# Mutations in a nanobody against an Amycolatopsis three-helix bundle protein

The target is a three-helix bundle dimerization domain-containing protein from Amycolatopsis.

Target sequence: MTDAHTIGDISSGQLEGRLAALTDRLARSYPAVPPDTVIRLVLNESGRFTYARVRSFVHILVERAARKQLDQRLTRS

Starting nanobody, numbered sequentially along the chain: EVQLVESGGGVVQPGGSLRLSCVASRITLRNRIMAWYRQTPGNQRDWLATIASRKMTLYADSVKGRFTVSRDNAKNTVYLQMNSLRPEDTALYYCRDIDEGYWGQGTLVTVSS

Predicted structure:
Amino acid sequence: MTDAHTIGDISSGQLEGRLAALTDRLARSYPAVPPDTVIRLVLNESGRFTYARVRSFVHILVERAARKQLDQRLTRS
Amino acid sequence: EVQLVESGGGVVQPGGSLRLSCVASRITLRNRIMAWYRQTPGNQRDWLATIASRKMTLYADSVKGRFTVSRDNAKNTVYLQMNSLRPEDTALYYCRDIDEGYWGQGTLVTVSS
Repeated sequence: MTDAHTIGDISSGQLEGRLAALTDRLARSYPAVPPDTVIRLVLNESGRFTYARVRSFVHILVERAARKQLDQRLTRS
Repeated sequence: EVQLVESGGGVVQPGGSLRLSCVASRITLRNRIMAWYRQTPGNQRDWLATIASRKMTLYADSVKGRFTVSRDNAKNTVYLQMNSLRPEDTALYYCRDIDEGYWGQGTLVTVSS
């Protein structure tokens, strides 16, 4: 008997936890951006990766996309 | 006009639990991004927890594992279950509609021995 390859992947609850940690970290890294904006950005970007082959990497992809947009937001002022 | 009304605050000893409620009028909370914040005097409002569409939940590290946000669409209500309360959790607690930016008036939580 073999365990499924998904044993190494994370549950949706674990993904939520990683995205929560990311949101907290980004809010602290970009204190000039309202927390509401960071929250909305992380959630919107996470929706773009609904098709992600391995859920455990979604937060890495979301972080890269979110930082790009946050950096652009600061340079537009 | 839209109103968010928080309730359930009170005085509790360290280690205790409280459940806060946020009832909305004039808007339907289904599928809205709703959040809880808290504030101590002289400080900014700190984000605590968010519940988004599809019931995704996000938590600040300071409350992760102790606080749980949930939603009851039939009652048009968002909850914050607060367990293992500490003196530093003493604050005025607000719910917020992140999509539209509305705030409630707040409910006071005091954790003291």

All structures and mutation effects described here come from computational prediction, not from measurement.

1. The first mutant has phenylalanine in place of both Thr50 and Tyr59 in the nanobody's CDR2, with threonine in place of Arg96 and valine in place of Ile98 in CDR3. It is predicted to bind worse than the starting design, which remains the template. Neither nanobody can be placed reliably on the target, so no contact explains the difference.

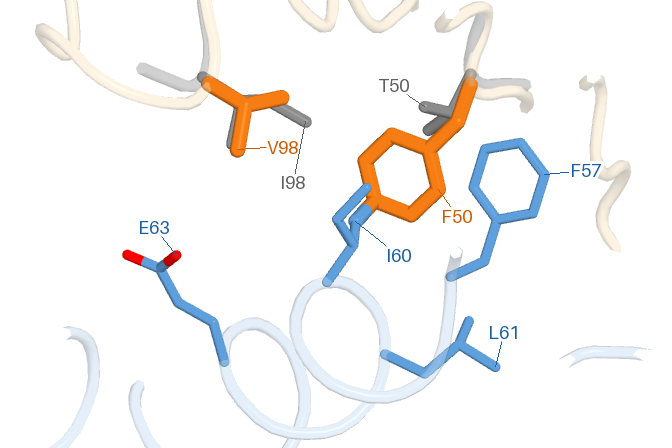
Phenylalanine in place of Thr50 and valine in place of Ile98, with the old binder laid onto the new pose, showing old side chains in gray, new ones in orange and target Phe57, Ile60, Leu61 and Glu63 in blue. Each close-up shows one of several predicted models, with close polar atoms joined by dashes; only those that persist from model to model count as bonds in the text.

2. With methionine in place of Ile98 in CDR3, predicted affinity is lower. The side chain stays hydrophobic while becoming longer and more flexible, but the binding mode is still uncertain and offers no structural reason.

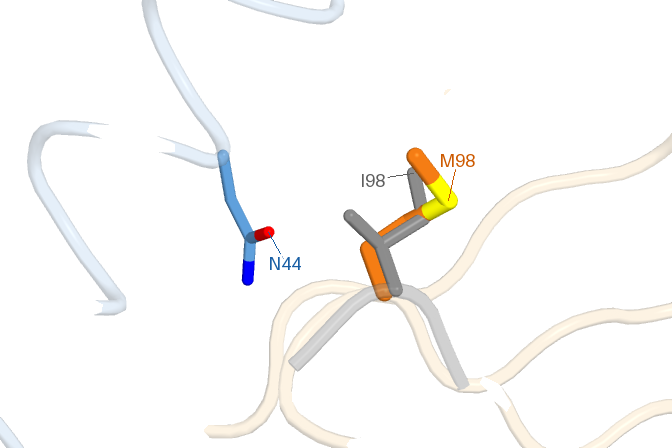
Methionine in place of Ile98, with the old binder laid onto the new pose and target Asn44 drawn.

3. Glutamate in place of Arg54 has a negative predicted effect. This reverses a charge in CDR2, but without a dependable model of either complex, the loss cannot be tied to any target residue.

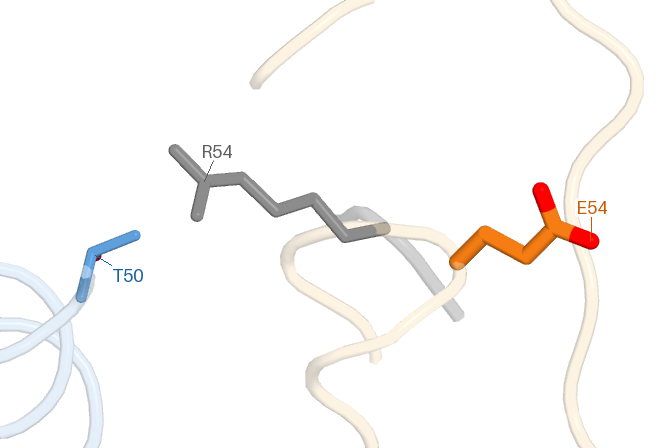
Glutamate in place of Arg54, shown with target Thr50.

4. A mutant with isoleucine in place of Tyr59 is predicted to bind worse. CDR2 gives up an aromatic ring and a hydroxyl group, though whether either meets the target is unclear, since the nanobody's position remains unsettled.

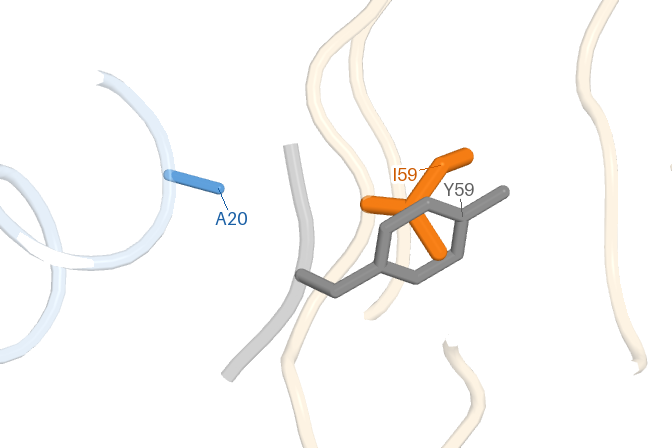
Isoleucine in place of Tyr59, shown with target Ala20.

5. This mutant combines serine in place of Ala52, lysine in place of both Thr57 and Arg96, and methionine in place of Ile98. Predicted affinity is higher, and it becomes the template. The nanobody now has a defined site on the target's helices. In CDR2, Ser52 rests against target Leu43, and Lys57 forms a backbone hydrogen bond with target Glu16. In CDR3, Lys96 makes a salt bridge with target Asp36, while Met98 lies against target Asp36 and Ile39. Both lysines thus sit by acidic residues, which plausibly suits them, but no single mutation can be credited. Methionine at 98 is unfavorable alone in mutant 2, so it either depends on the other changes or is carried along by them.

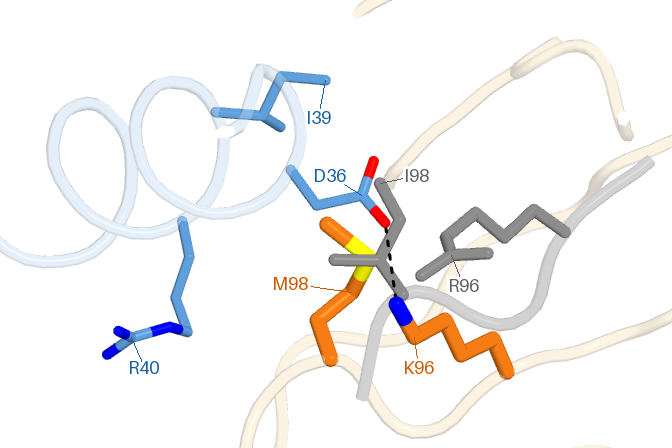
Methionine in place of Ile98 and lysine in place of Arg96, with target Asp36, Ile39 and Arg40.

6. With alanine in place of Leu58, predicted affinity is much lower. In the template, this CDR2 leucine nestles against target Leu19, Ala20 and Leu43, a hydrophobic patch spanning two helices. A lone methyl group probably cannot reach across that patch, and the mutant has no well-defined placement.

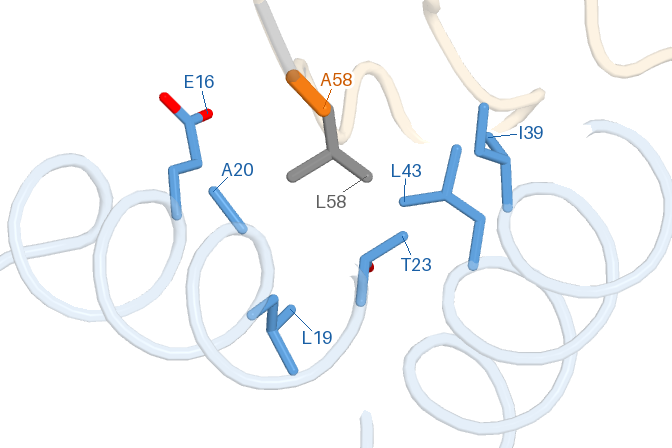
Alanine in place of Leu58, overlaid on the template's pose, with target Leu19, Ala20, Thr23 and Leu43.

7. Arginine in place of Leu58 has a strongly negative predicted effect. The leucine's fit against target Leu19, Ala20 and Leu43 gives way to an uncertain binding mode. Arginine has the length that alanine lacks, but its charged group would be costly to bury on a nonpolar surface, so reach alone seems insufficient.

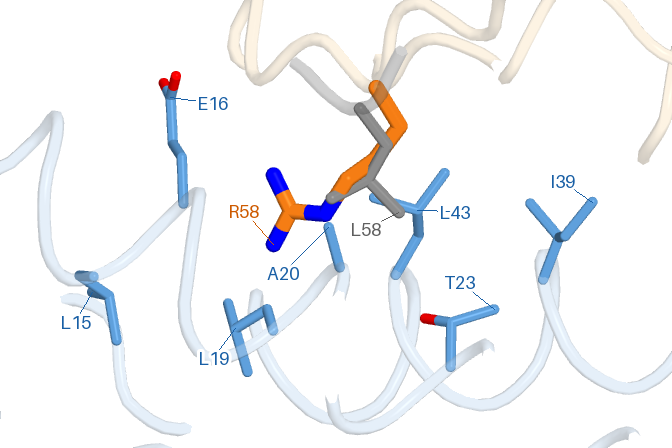
Arginine in place of Leu58, among target residues including Glu16, Leu19, Ala20 and Leu43.

8. The mutant with threonine in place of Ile33, in CDR1, is predicted to bind far worse. Isoleucine leans on target Arg40 and Leu43, whereas the mutant cannot be positioned with confidence. Threonine keeps the branched shape but is smaller and more polar, so it may cover the leucine and the arginine's hydrocarbon stem poorly.

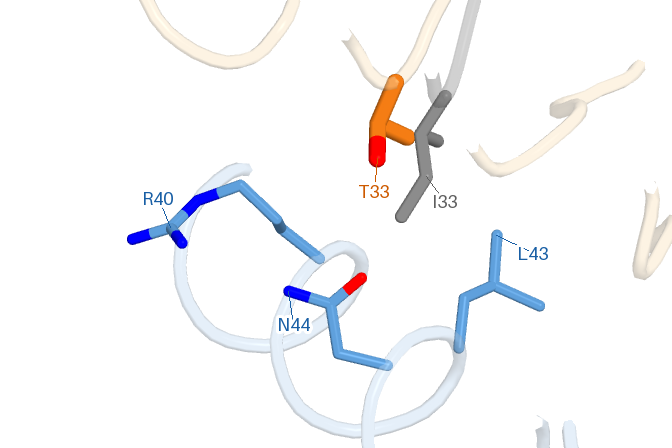
Threonine in place of Ile33, with target Arg40, Leu43 and Asn44.

9. Here the nanobody has isoleucine in place of Thr50, glutamine in place of Arg54, proline in place of Leu58 and isoleucine in place of Lys96. Predicted affinity is far lower, and no reliable complex emerges. In the template, binder Thr50 touches target Ile39 and Leu43, while Arg54 lies along target Gly47 and Thr50 and hydrogen bonds to the latter. Isoleucine cannot keep the salt bridge from Lys96 to target Asp36, and proline removes the Leu58 side chain while constraining the backbone. Either could be damaging, but their effects cannot be separated from the others.

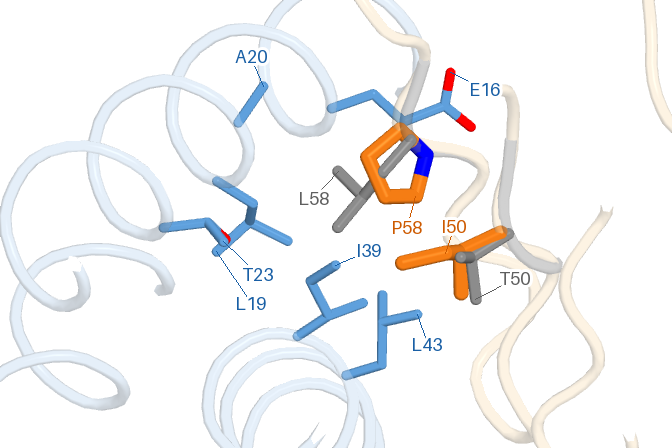
Proline in place of Leu58 and isoleucine in place of binder Thr50, overlaid on the template's pose, with target Leu19, Ala20, Ile39 and Leu43.

10. Valine in place of Met56 lowers predicted affinity. This CDR2 methionine stretches across target Leu15, Glu16, Leu19 and Leu43, whereas valine reaches only Leu43. The neighboring binder residue Lys57 gains packing against target Glu16, apparently too little to make up for the surface left uncovered.

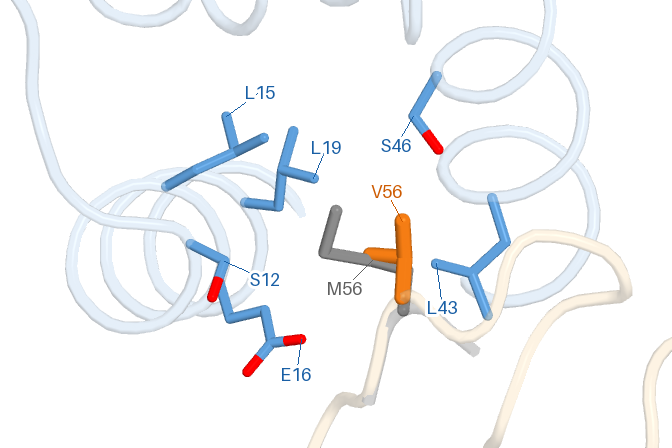
Valine in place of Met56, with target residues including Leu15, Glu16, Leu19 and Leu43.

11. For isoleucine in place of Ser52, the predicted effect is strongly negative. The small serine sits directly against target Leu43, and with isoleucine the nanobody loses its defined position. A bulky, branched side chain probably has no room here, even though its hydrophobic character would suit a leucine partner.

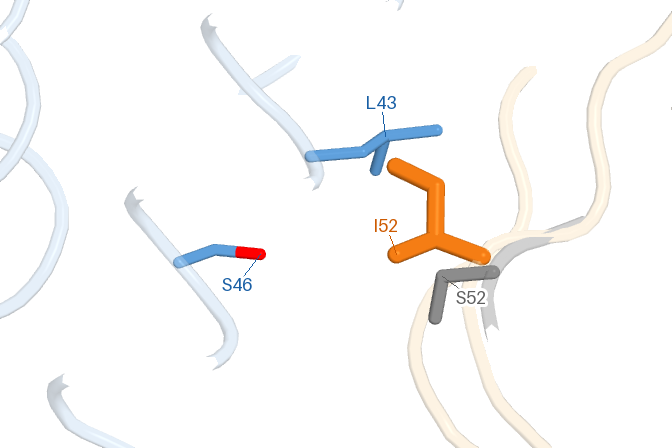
Isoleucine in place of Ser52, overlaid on the template's pose, with target Leu43 and Ser46.

12. This mutant carries serine in place of Arg54, tyrosine in place of Lys57, valine in place of Leu58 and glutamine in place of Met98. It is predicted to bind much worse, and its own contacts are uncertain. The mutations remove the positive charge near target Glu16, shorten the side chains facing target Gly47 and the Leu19 patch, and put a polar amide where methionine meets target Ile39. Given mutants 6 and 7, losing Leu58 is a likely contributor, though it is not isolated here.

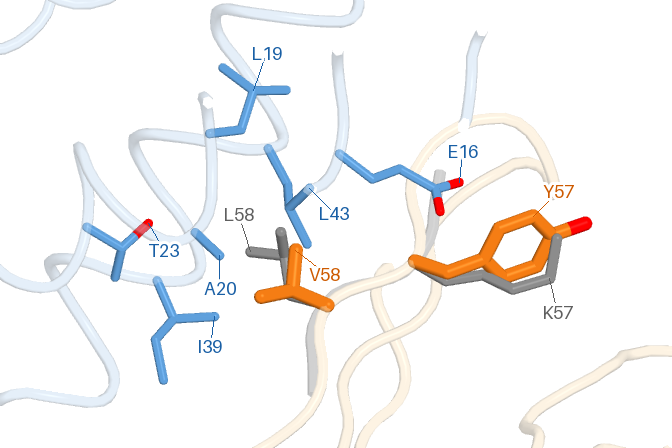
Valine in place of Leu58 and tyrosine in place of Lys57, overlaid on the template's pose, with target Glu16, Leu19, Ala20 and Leu43.

13. With leucine in place of Met56, predicted affinity is essentially unchanged, and the template keeps methionine. Leucine holds on to target Leu15 and Glu16 but lets go of Leu19 and Leu43. Since valine keeps only Leu43 and fares worse, reaching target Leu15 and Glu16 appears to be the more valuable role of this position.

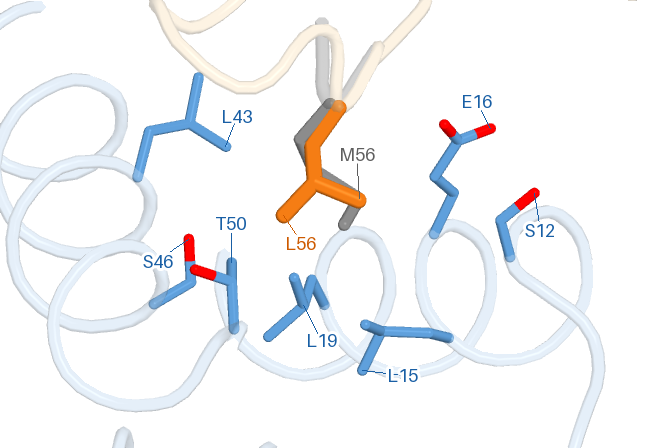
Leucine in place of Met56, with target residues including Ser12, Leu15, Glu16, Leu19 and Leu43.

14. Aspartate in place of Ile33 has a negative predicted effect. Packing against target Arg40 and Leu43 is exchanged for a salt bridge with Arg40, which binder Met98 now also touches. Elsewhere, contact is lost between binder Tyr37 and target Asp36, binder Thr50 and target Leu43, and binder Arg54 and target Thr50. The charge pair may explain why aspartate costs less than threonine, but it does not seem to replace the hydrophobic fit.

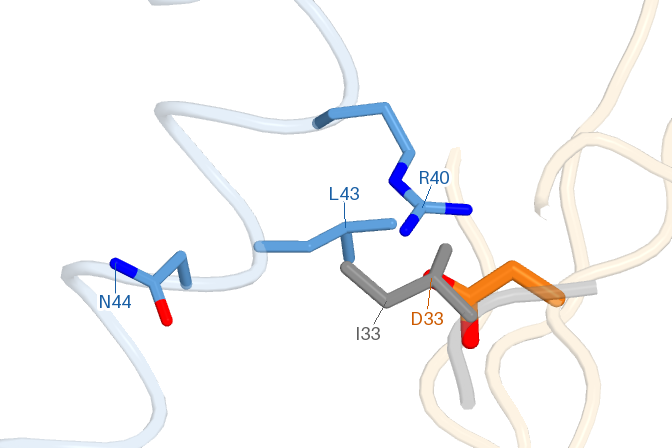
Aspartate in place of Ile33, with target Arg40, Leu43 and Asn44.

15. Glutamate in place of Arg54, now made in the current template, gives higher predicted affinity and is carried forward. Arginine lies against target Gly47 and Thr50 and hydrogen bonds to the threonine, while glutamate only grazes them. These contacts do not explain the gain, though reduced charge repulsion near binder Lys55 and Lys57 is one possibility. The same mutation is unfavorable in mutant 3, so its predicted effect depends on the surrounding sequence.

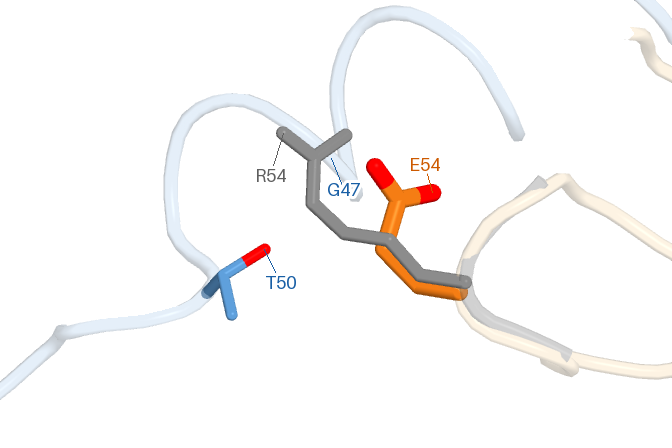
Glutamate in place of Arg54, with target Gly47 and Thr50.

16. With serine in place of the nanobody's Thr50, the mutant is predicted to bind better and becomes the template. Threonine presses against target Ile39 and Leu43, whereas serine, a methyl group smaller, hardly reaches them. Meanwhile, binder Ile33 picks up packing against target Arg40. Trimming this position may let nearby residues settle more comfortably onto the helix.

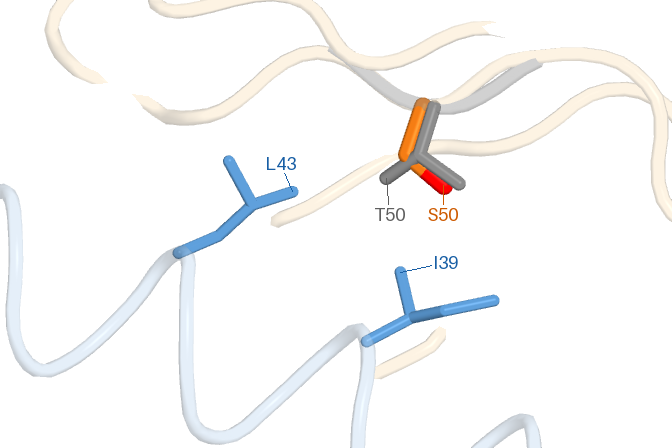
Serine in place of binder Thr50, with target Ile39 and Leu43.

17. Tyrosine in place of Leu58 makes predicted affinity much lower. Leucine's contacts with target Leu19, Ala20 and Leu43 have no dependable counterpart in the mutant, whose placement is unclear. The rigid ring and its hydroxyl are probably too large or too polar for the site. Together with alanine and arginine, this suggests that the patch selects for both shape and hydrophobicity.

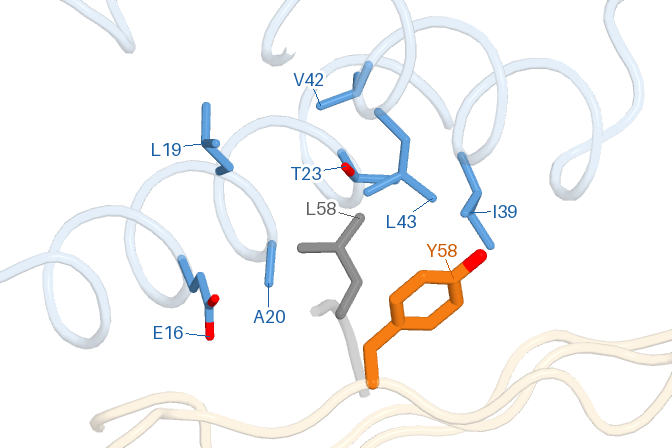
Tyrosine in place of Leu58, with target residues including Leu19, Ala20, Val42 and Leu43.

18. For glutamate in place of Lys57, the predicted effect is negative. In the current template, lysine packs against target Glu16 and forms a salt bridge with it, in addition to the backbone hydrogen bond. Glutamate preserves only the backbone bond and brings like charges close together, so the loss likely comes from turning an attraction into a repulsion.

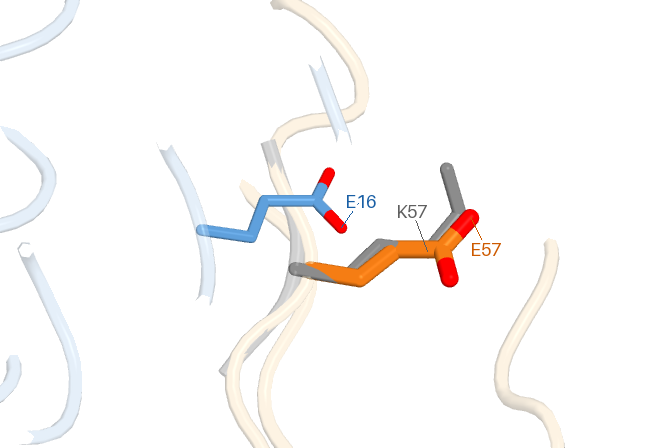
Glutamate in place of Lys57, with target Glu16.

The best design overall is mutant 16: EVQLVESGGGVVQPGGSLRLSCVASRITLRNRIMAWYRQTPGNQRDWLASISSEKMKLYADSVKGRFTVSRDNAKNTVYLQMNSLRPEDTALYYCKDMDEGYWGQGTLVTVSS

It has serine in place of both Thr50 and Ala52, glutamate in place of Arg54, lysine in place of both Thr57 and Arg96, and methionine in place of Ile98. It is predicted to bind far better than the starting nanobody, and its interface is modelled with moderate confidence.

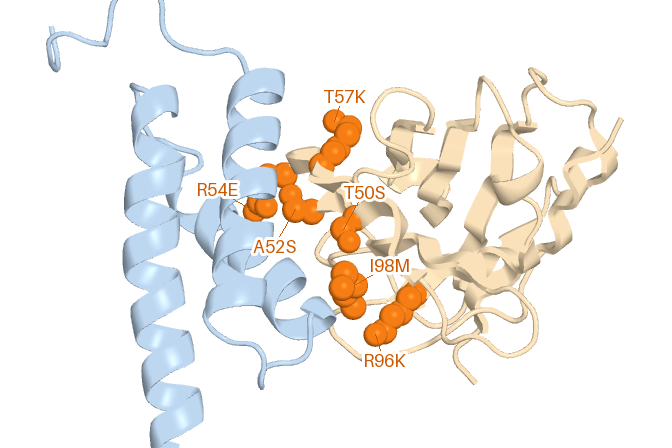
The whole final complex, with the target in pale blue, the binder in pale orange and side chains that differ from the start as orange spheres.

Against this target, the predictions favor a binder that covers the hydrophobic surface around target Leu19 and Leu43 with closely fitting side chains. Binder position 58 is best served by leucine, with alanine, arginine and tyrosine all strongly disfavored. Position 33 prefers isoleucine to threonine or aspartate, and position 56 suits methionine or leucine, long enough to reach target Leu15 and Glu16. Binder Met98 and framework Trp47 extend this cover to target Ile39, although their separate contributions to this interface are untested.

Around that core, the predictions favor lysine at binder position 57, opposite target Glu16. Binder Lys96 and framework Tyr37 meet target Asp36 through a salt bridge and a hydrogen bond, though neither is varied alone. Framework Asp61 sits near target Asp24, a possible repulsion that no mutant probes. Glutamate at binder position 54 is favored only in the later background, and small serines are preferred at 50 and 52. The changes to avoid, by these predictions, are added bulk at those serines, a short side chain at 56, a negative charge facing target Glu16, and trading hydrophobic contact with target Leu43 for a polar or charged group at 33 or 58.